# Side-chain swaps in a nanobody against nucleoside diphosphate kinase

Target, nucleoside diphosphate kinase: MERTFTMVKPDGVRKSLAGEIIKRYESAGLKLIALKLVRLSQEKAEELYSIHKGKPFYNELVDFIISGPVVPMVLEGENAVNRVRDIMGATNPKEAAPGTIRGDFAEEISENIVHGADSVESANREIPVFFSEIELVD

Starting nanobody: QLQLVESGGGLVQAGGSMRLSCAASGTSSLLYMGWHRQAPGKQRELVAKIFGTPATYDDSVKGRFTISRDNTKNTVYLQMNSLKVEDTAVYYCAAYANPEDPEPYWGQGTQVTVSS

Structure prediction before any mutation:
């Protein structure tokens, strides 16, 4: 069974969307394996966003993700990486379809509610940043 | 497909002003927009950027250059005041539509020449 990483960002938590987001993933048939409410350290945020290091907006991404609490999660299901990203919607909220998280709730590309791993390789890298093996419940 | 077109370059005397424009097409919104420049024999360098607020500037242009965005025209501007000969370069608009894109989209560049 494929596992993926997703996270409610500080703007999603501020808008009180964590419950709605979890509901959407579970309604799609994805199994919740791990979840926590945390404030990210600079170090953890840099670890998560390491693939963006060197891009001109990297510091702003890191600064945003540490600006408030977040809800990292691990989900499991067939094709989980792609299914979570489909539920999230396009990264640009103006292009995100109605019925997706971003289409329904996001207003700006820089504050787009949720993060989701873009591949199985990314999920395998991102999960251990936030969760130890004993925190993965199955 | 995202396309960027710069305009507004040319010849200007030192101390003068010039406004560059970068019109974006092929998307409704952009994550990041920035102006870069490349002087002869030099590497391309960031001049000004917008990613959320506030805008950020290279120290060499701070207080003289202003980046701004017109959301109704999907256009970013670079207002350049108190121009110096060392501002002579080809100026390029750069944008990301998606943070996961490995490379930015680039315009073709517009020449700015500051004469003494």
């Amino acid at each position: 069974m494929e596992r993926t990483f997703t996270m409610v960002k500080p703007d999603g938590v501020r808008k009180s969307l964590a419950g709605e987001i979890i509901k959407r993933y579970e309604s799609a048939g994805l199994k919740l394996i791990a979840l926590k409410l945390v404030r990210l350290s600079q170090e953890k945020a840099e670890e998560l966003y390491s693939i963006h290091k060197g891009k001109p907006f990297y510091n702003e991404l890191v600064d945003f993700i540490i600006s408030g609490p977040v809800v990292p999660m691990v989900l499991e299901g067939e094709n989980a990486v792609n299914r979570v990203r489909d539920i999230m919607g396009a990264t640009n909220p103006k292009e995100a379809a109605p019925g997706t998280i971003r289409g329904d709730f996001a207003e700006e590309i820089s504050e787009n509610i949720v993060h989701g791993a873009d591949s199985v390789e990314s999920a395998n890298r991102e999960i251990p940043v936030f969760f130890s093996e004993i925190e993965l419940v199955d | 497909q995202l396309q960027l077109v710069e305009s507004g370059g040319g010849l200007v005397q030192a101390g003068g002003s010039m406004r560059l424009s970068c019109a974006a097409s092929g998307t409704s919104s952009l994550l990041y927009m920035g102006w870069h420049r490349q002087a002869p024999g030099k590497q391309r360098e960031l001049v000004a950027k917008i990613f959320g607020t506030p805008a950020t500037y290279d120290d060499s242009v701070k207080g003289r250059f202003t980046i701004s965005r017109d959301n109704t025209k999907n256009t970013v501007y670079l207002q350049m005041n108190s121009l110096k000969v060392e501002d002579t370069a080809v100026y390029y608009c750069a944008a990301y539509a998606n943070p996961e894109d490995p490379e930015p989209y680039w315009g073709q560049g517009t020449q700015v020449t500051v004469s003494s």

The site centred on a target stretch running from H52 through K55, P56 and F57 to E60 and L61, with T91, I109, S110 and D118 nearby. Binder residues L31 and Y32 in CDR1, F51 in CDR2, and Y96 and P99 in CDR3 gathered around target F57, while binder K49 paired with target E60. Numbering is sequential along each chain and follows no antibody scheme.

All structures and binding effects here were computed, and none was tested experimentally.

## E to Y at position 100

Were the binder to take on E to Y at position 100, the predicted result would be improved binding. In CDR3, the glutamate had held a negative charge near target D118. Tyrosine was neutral and lay against target I51, H52 and D118, so relief of repulsion and added packing probably both helped. This mutant became the template, the design on which further swaps were made.

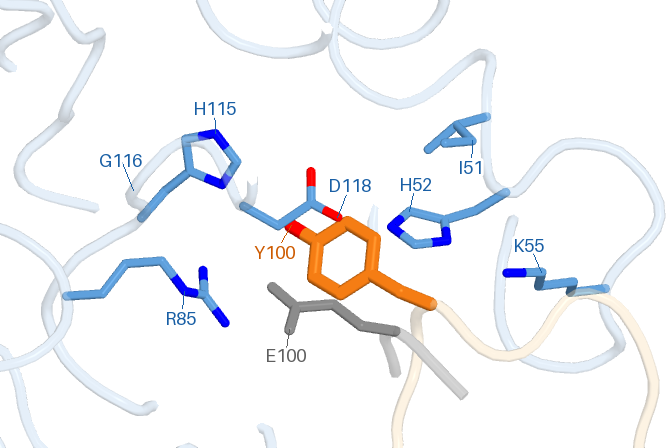
E to Y at position 100, with the old side chain gray, the new one orange, and target residues including I51, H52 and D118 blue. Dashes in these pictures mark polar contacts in a single prediction; the text counts only contacts that most of the models share.

## F to S at position 51

The binder bearing F to S at position 51 was predicted to engage the target less tightly than the template did. The CDR2 ring had rested on target F57, L61 and S110, whereas serine only grazed E60. A new hydrogen bond from binder T27 to target E95 apparently could not repay the lost hydrophobic contact.

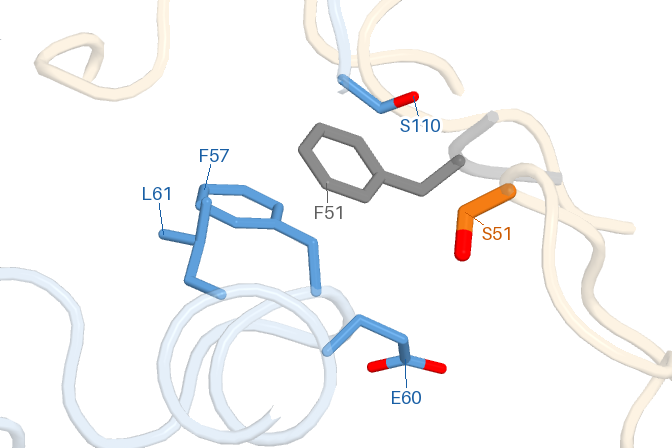
F to S at position 51, beside target F57, E60, L61 and S110.

## L to D at position 31

Once L to D at position 31 was in the sequence, computed affinity was far lower. Leucine had touched target I109. The mutant could not be placed reliably on the target, so its contacts were unknown, though a charge would plausibly be costly beside that nonpolar residue.

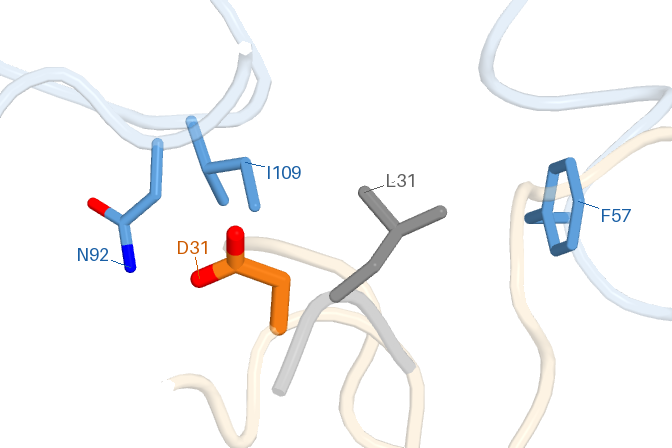
L to D at position 31, laid onto the template's pose near target F57, N92 and I109.

## K to Y at position 49 and Y to Q at position 100

Checked in silico, K to Y at position 49 with Y to Q at position 100 looked like a large downgrade. Binder Y49 kept the hydrogen bond to the backbone of target P56 and pressed against P56 and E60, but a hydrogen bond replaced the salt bridge to E60. Binder Q100 still met target D118 but lost I51 and H52. Either loss could have mattered, and neither swap was kept.

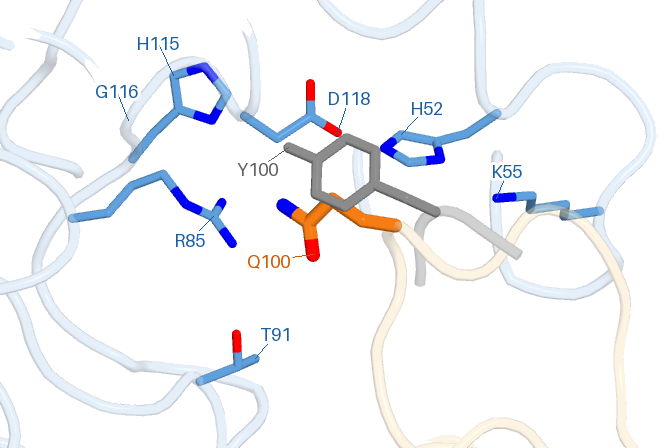
Y to Q at position 100, near target H52, K55 and D118.

## P to R at position 54

In modelled binding, the mutant with P to R at position 54 outperformed the template. The CDR2 proline had made no lasting contact, while arginine formed a salt bridge with target D63. Binder L31 also gained target S110 and binder P99 gained T91, although binder Y100 lost I51. The new charge pair or a loop freed of proline could have explained the gain. This mutant became the template.

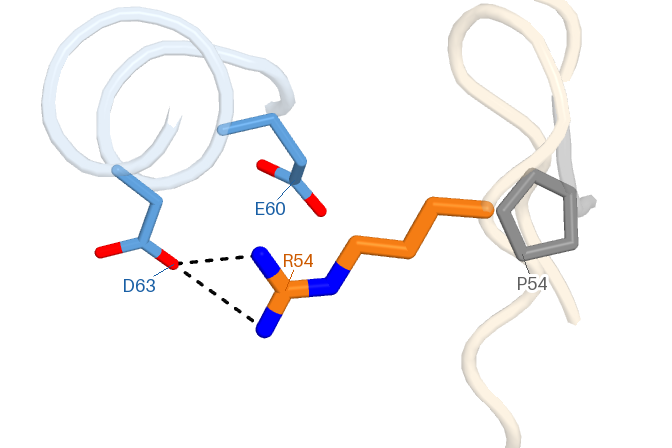
P to R at position 54, with target E60 and D63.

## R to S at position 54

The mutant with R to S at position 54 was predicted to bind about as well as the template. Serine gave up the bridge to target D63 and merely brushed E60, and binder L31 lost target S110. The bridge therefore seemed dispensable, suggesting that the earlier gain owed more to removing proline. The template kept R54.

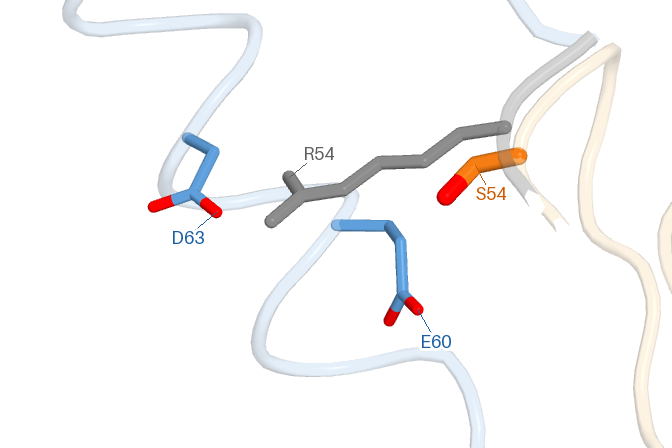
R to S at position 54, with target E60 and D63.

## F to L at position 51

Were the binder to adopt F to L at position 51, the expected result would be weaker binding. Leucine retained target F57 and E60 but missed L61 and S110. Binder R54 also lost target D63, and binder P99 lost T91. Hydrophobicity alone seemed insufficient without the ring's breadth.

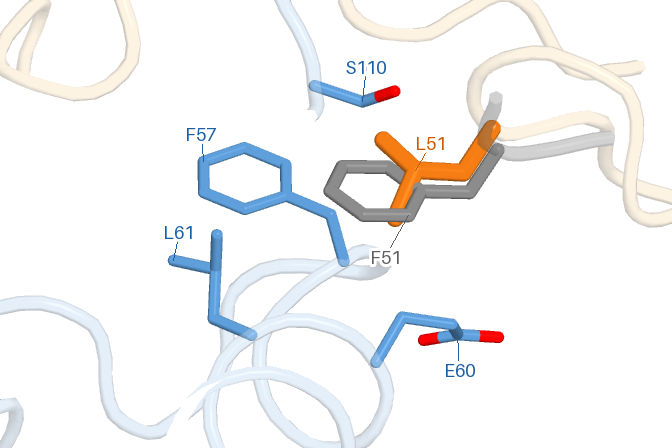
F to L at position 51, among target F57, E60, L61 and S110.

## Y to L at position 32 and A to L at position 97

The binder bearing Y to L at position 32 and A to L at position 97 was modelled as engaging far less tightly than the template. Binder L32 still met target P56 and F57, and position 97 in CDR3 still only skimmed target I109. Elsewhere, binder P99 lost its backbone hydrogen bond to target K55, and binder L31 lost S110. The loops may have shifted, but this mutant alone could not show which swap was responsible.

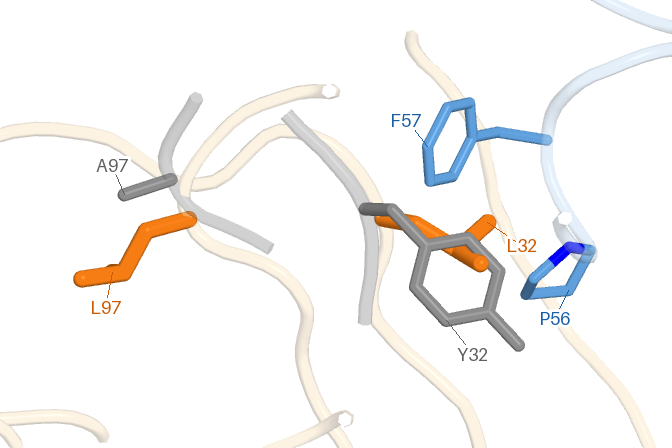
Y to L at position 32 and A to L at position 97, with target P56 and F57.

## L to Y at position 31 and T to R at position 53

Once L to Y at position 31 and T to R at position 53 were in place, predicted affinity was far higher. Tyrosine kept target F57 and I109 and traded S110 for T91. In CDR2, where threonine had found no stable partner, arginine lay along target E108, adding a salt bridge and a backbone hydrogen bond.

Binder S29 switched its hydrogen bond from target N92 to E95, and binder Y100 regained I51, while binder R54 and P99 let go of target D63 and T91, respectively. Aromatic packing and charge pairing both plausibly contributed, though neither swap was tested alone. Both entered the template.

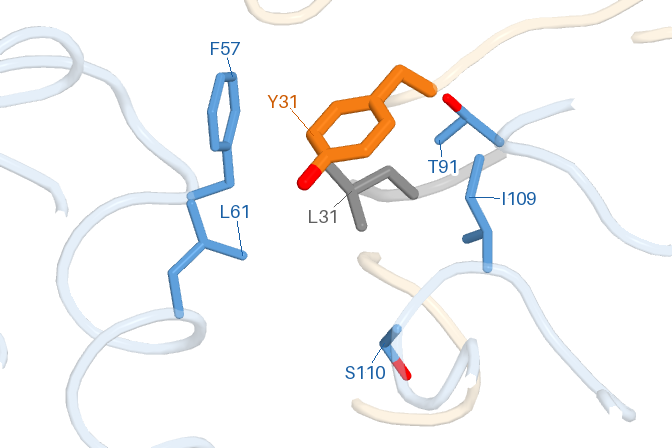
L to Y at position 31, near target F57, T91 and I109.

## Y to F at position 31 and F to L at position 51

Checked in silico, Y to F at position 31 with F to L at position 51 looked like a downgrade. Without the hydroxyl, binder residue 31 lost target T91. Binder L51 kept target F57 and S110 but lost E60 and L61. Since that leucine had already hurt by itself, the hydroxyl's worth remained uncertain.

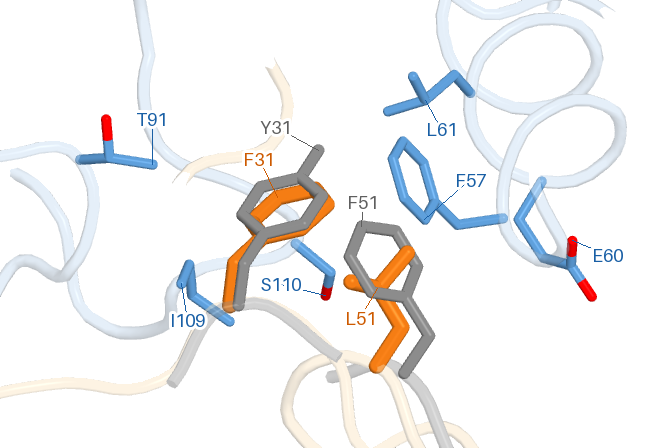
Y to F at position 31 and F to L at position 51, near target F57, L61 and T91.

## Y to W at positions 31 and 96

In computed binding, the mutant with Y to W at positions 31 and 96 underperformed the template. Binder W31 added target L61, binder W96 kept target K55, P56 and F57, and binder K49 gained packing against P56. These contacts did not explain the decline, though the larger rings may have fitted less comfortably.

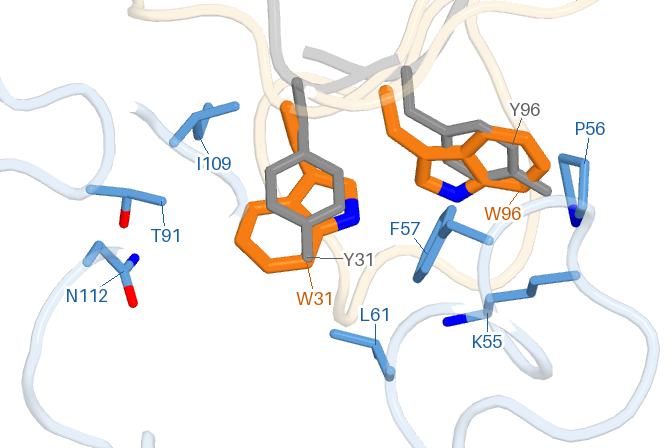
Y to W at positions 31 and 96, near target K55, P56, F57 and L61.

## T to S at position 56

The mutant with T to S at position 56 was expected to bind about as well as the template. Both CDR2 side chains barely reached target E60, so threonine's extra methyl group probably did little. The template stayed unchanged.

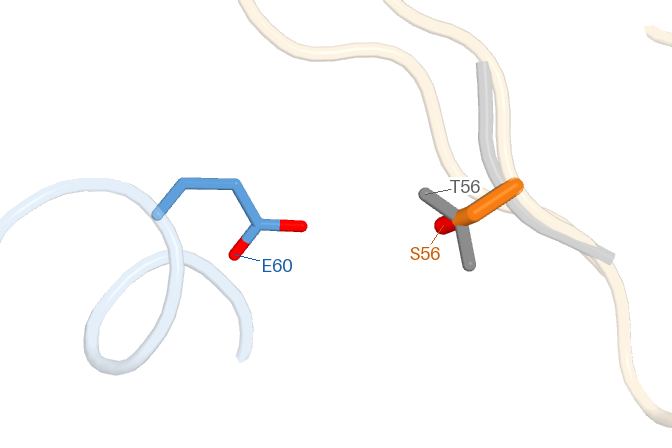
T to S at position 56, beside target E60.

## F to L at position 51, alongside Y31 and R53

Were this template to take on F to L at position 51 alone, the predicted result would be a loss of binding strength. Leucine held only target E60, giving up F57, L61 and S110. The preference for phenylalanine thus persisted with different neighbours.

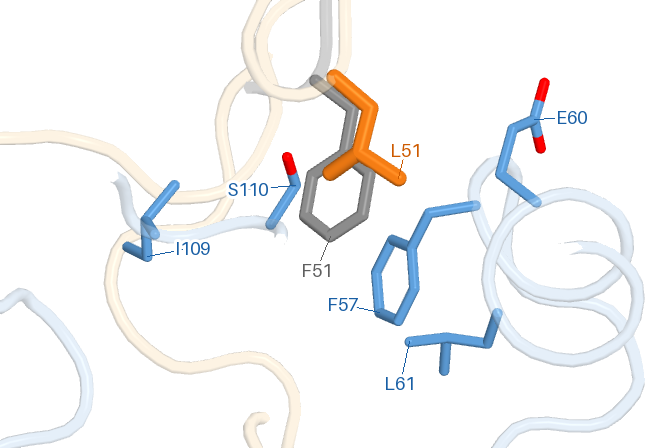
F to L at position 51, with target F57, E60, L61, I109 and S110.

## Y to D at position 100

The binder bearing Y to D at position 100 was predicted to hold the target far less tightly than the template did. Aspartate lost the ring's packing against target I51, H52 and D118 and put a negative charge back beside D118, probably reviving the original repulsion.

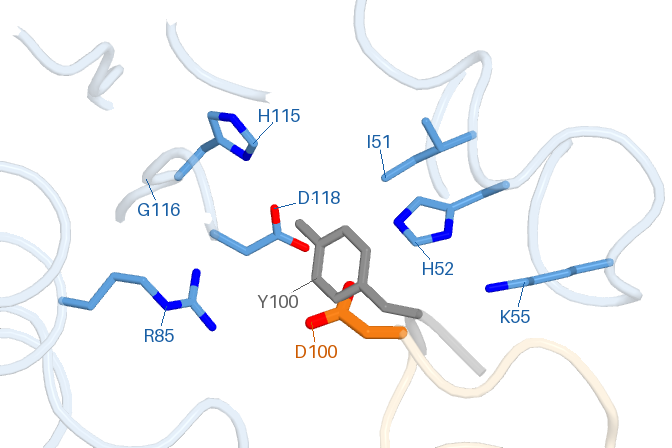
Y to D at position 100, near target I51, H52 and D118.

## Y to L at position 32

Once Y to L at position 32 was in the sequence, modelled affinity was far lower. Both side chains touched target P56 and F57, so the contacts offered no explanation, although a flat ring may cover those residues better. This swap alone could have accounted for the earlier decline with L97.

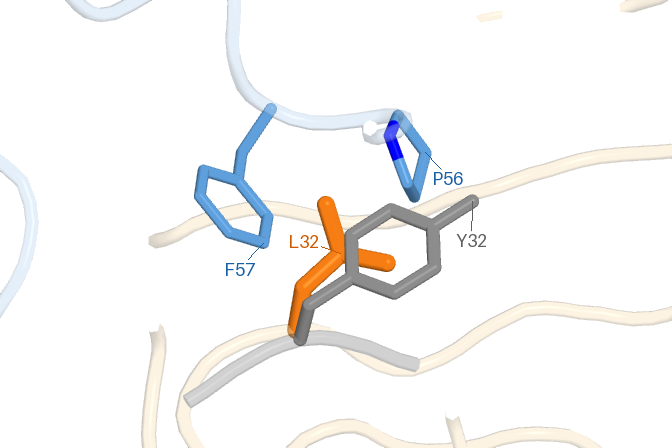
Y to L at position 32, against target P56 and F57.

## The resulting design

The best design carried L to Y at position 31, T to R at position 53, P to R at position 54 and E to Y at position 100. It was predicted to bind far better than the starting nanobody, through a confidently modelled interface.

Final sequence: QLQLVESGGGLVQAGGSMRLSCAASGTSSLYYMGWHRQAPGKQRELVAKIFGRRATYDDSVKGRFTISRDNTKNTVYLQMNSLKVEDTAVYYCAAYANPYDPEPYWGQGTQVTVSS

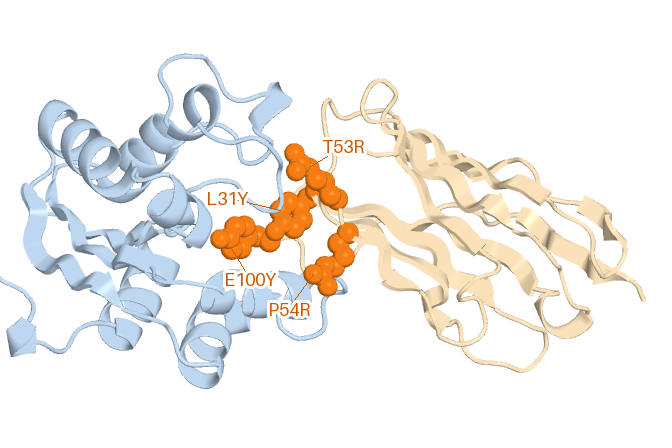
The final complex, with the target pale blue, the binder pale orange and the swapped side chains as orange spheres.

## What the predictions favored

The predictions favored aromatic binder residues around target P56 and F57: Y31, Y32, F51 and Y96. The evidence was clearest at positions 32 and 51, where leucine was an inadequate substitute. Binder Y100 suited the patch formed by target I51, H52 and D118.

Around this core, the preferred design paired binder K49 and R53 with target E60 and E108, although neither position was varied alone. The backbone of binder P99 and D101 held target K55. Binder position 54 accepted arginine or serine, and position 56 threonine or serine.

The predictions argued against acids at binder positions 31 and 100, smaller nonaromatic side chains at 32 and 51, proline at 54, Y49 combined with Q100, and tryptophans at 31 and 96 together.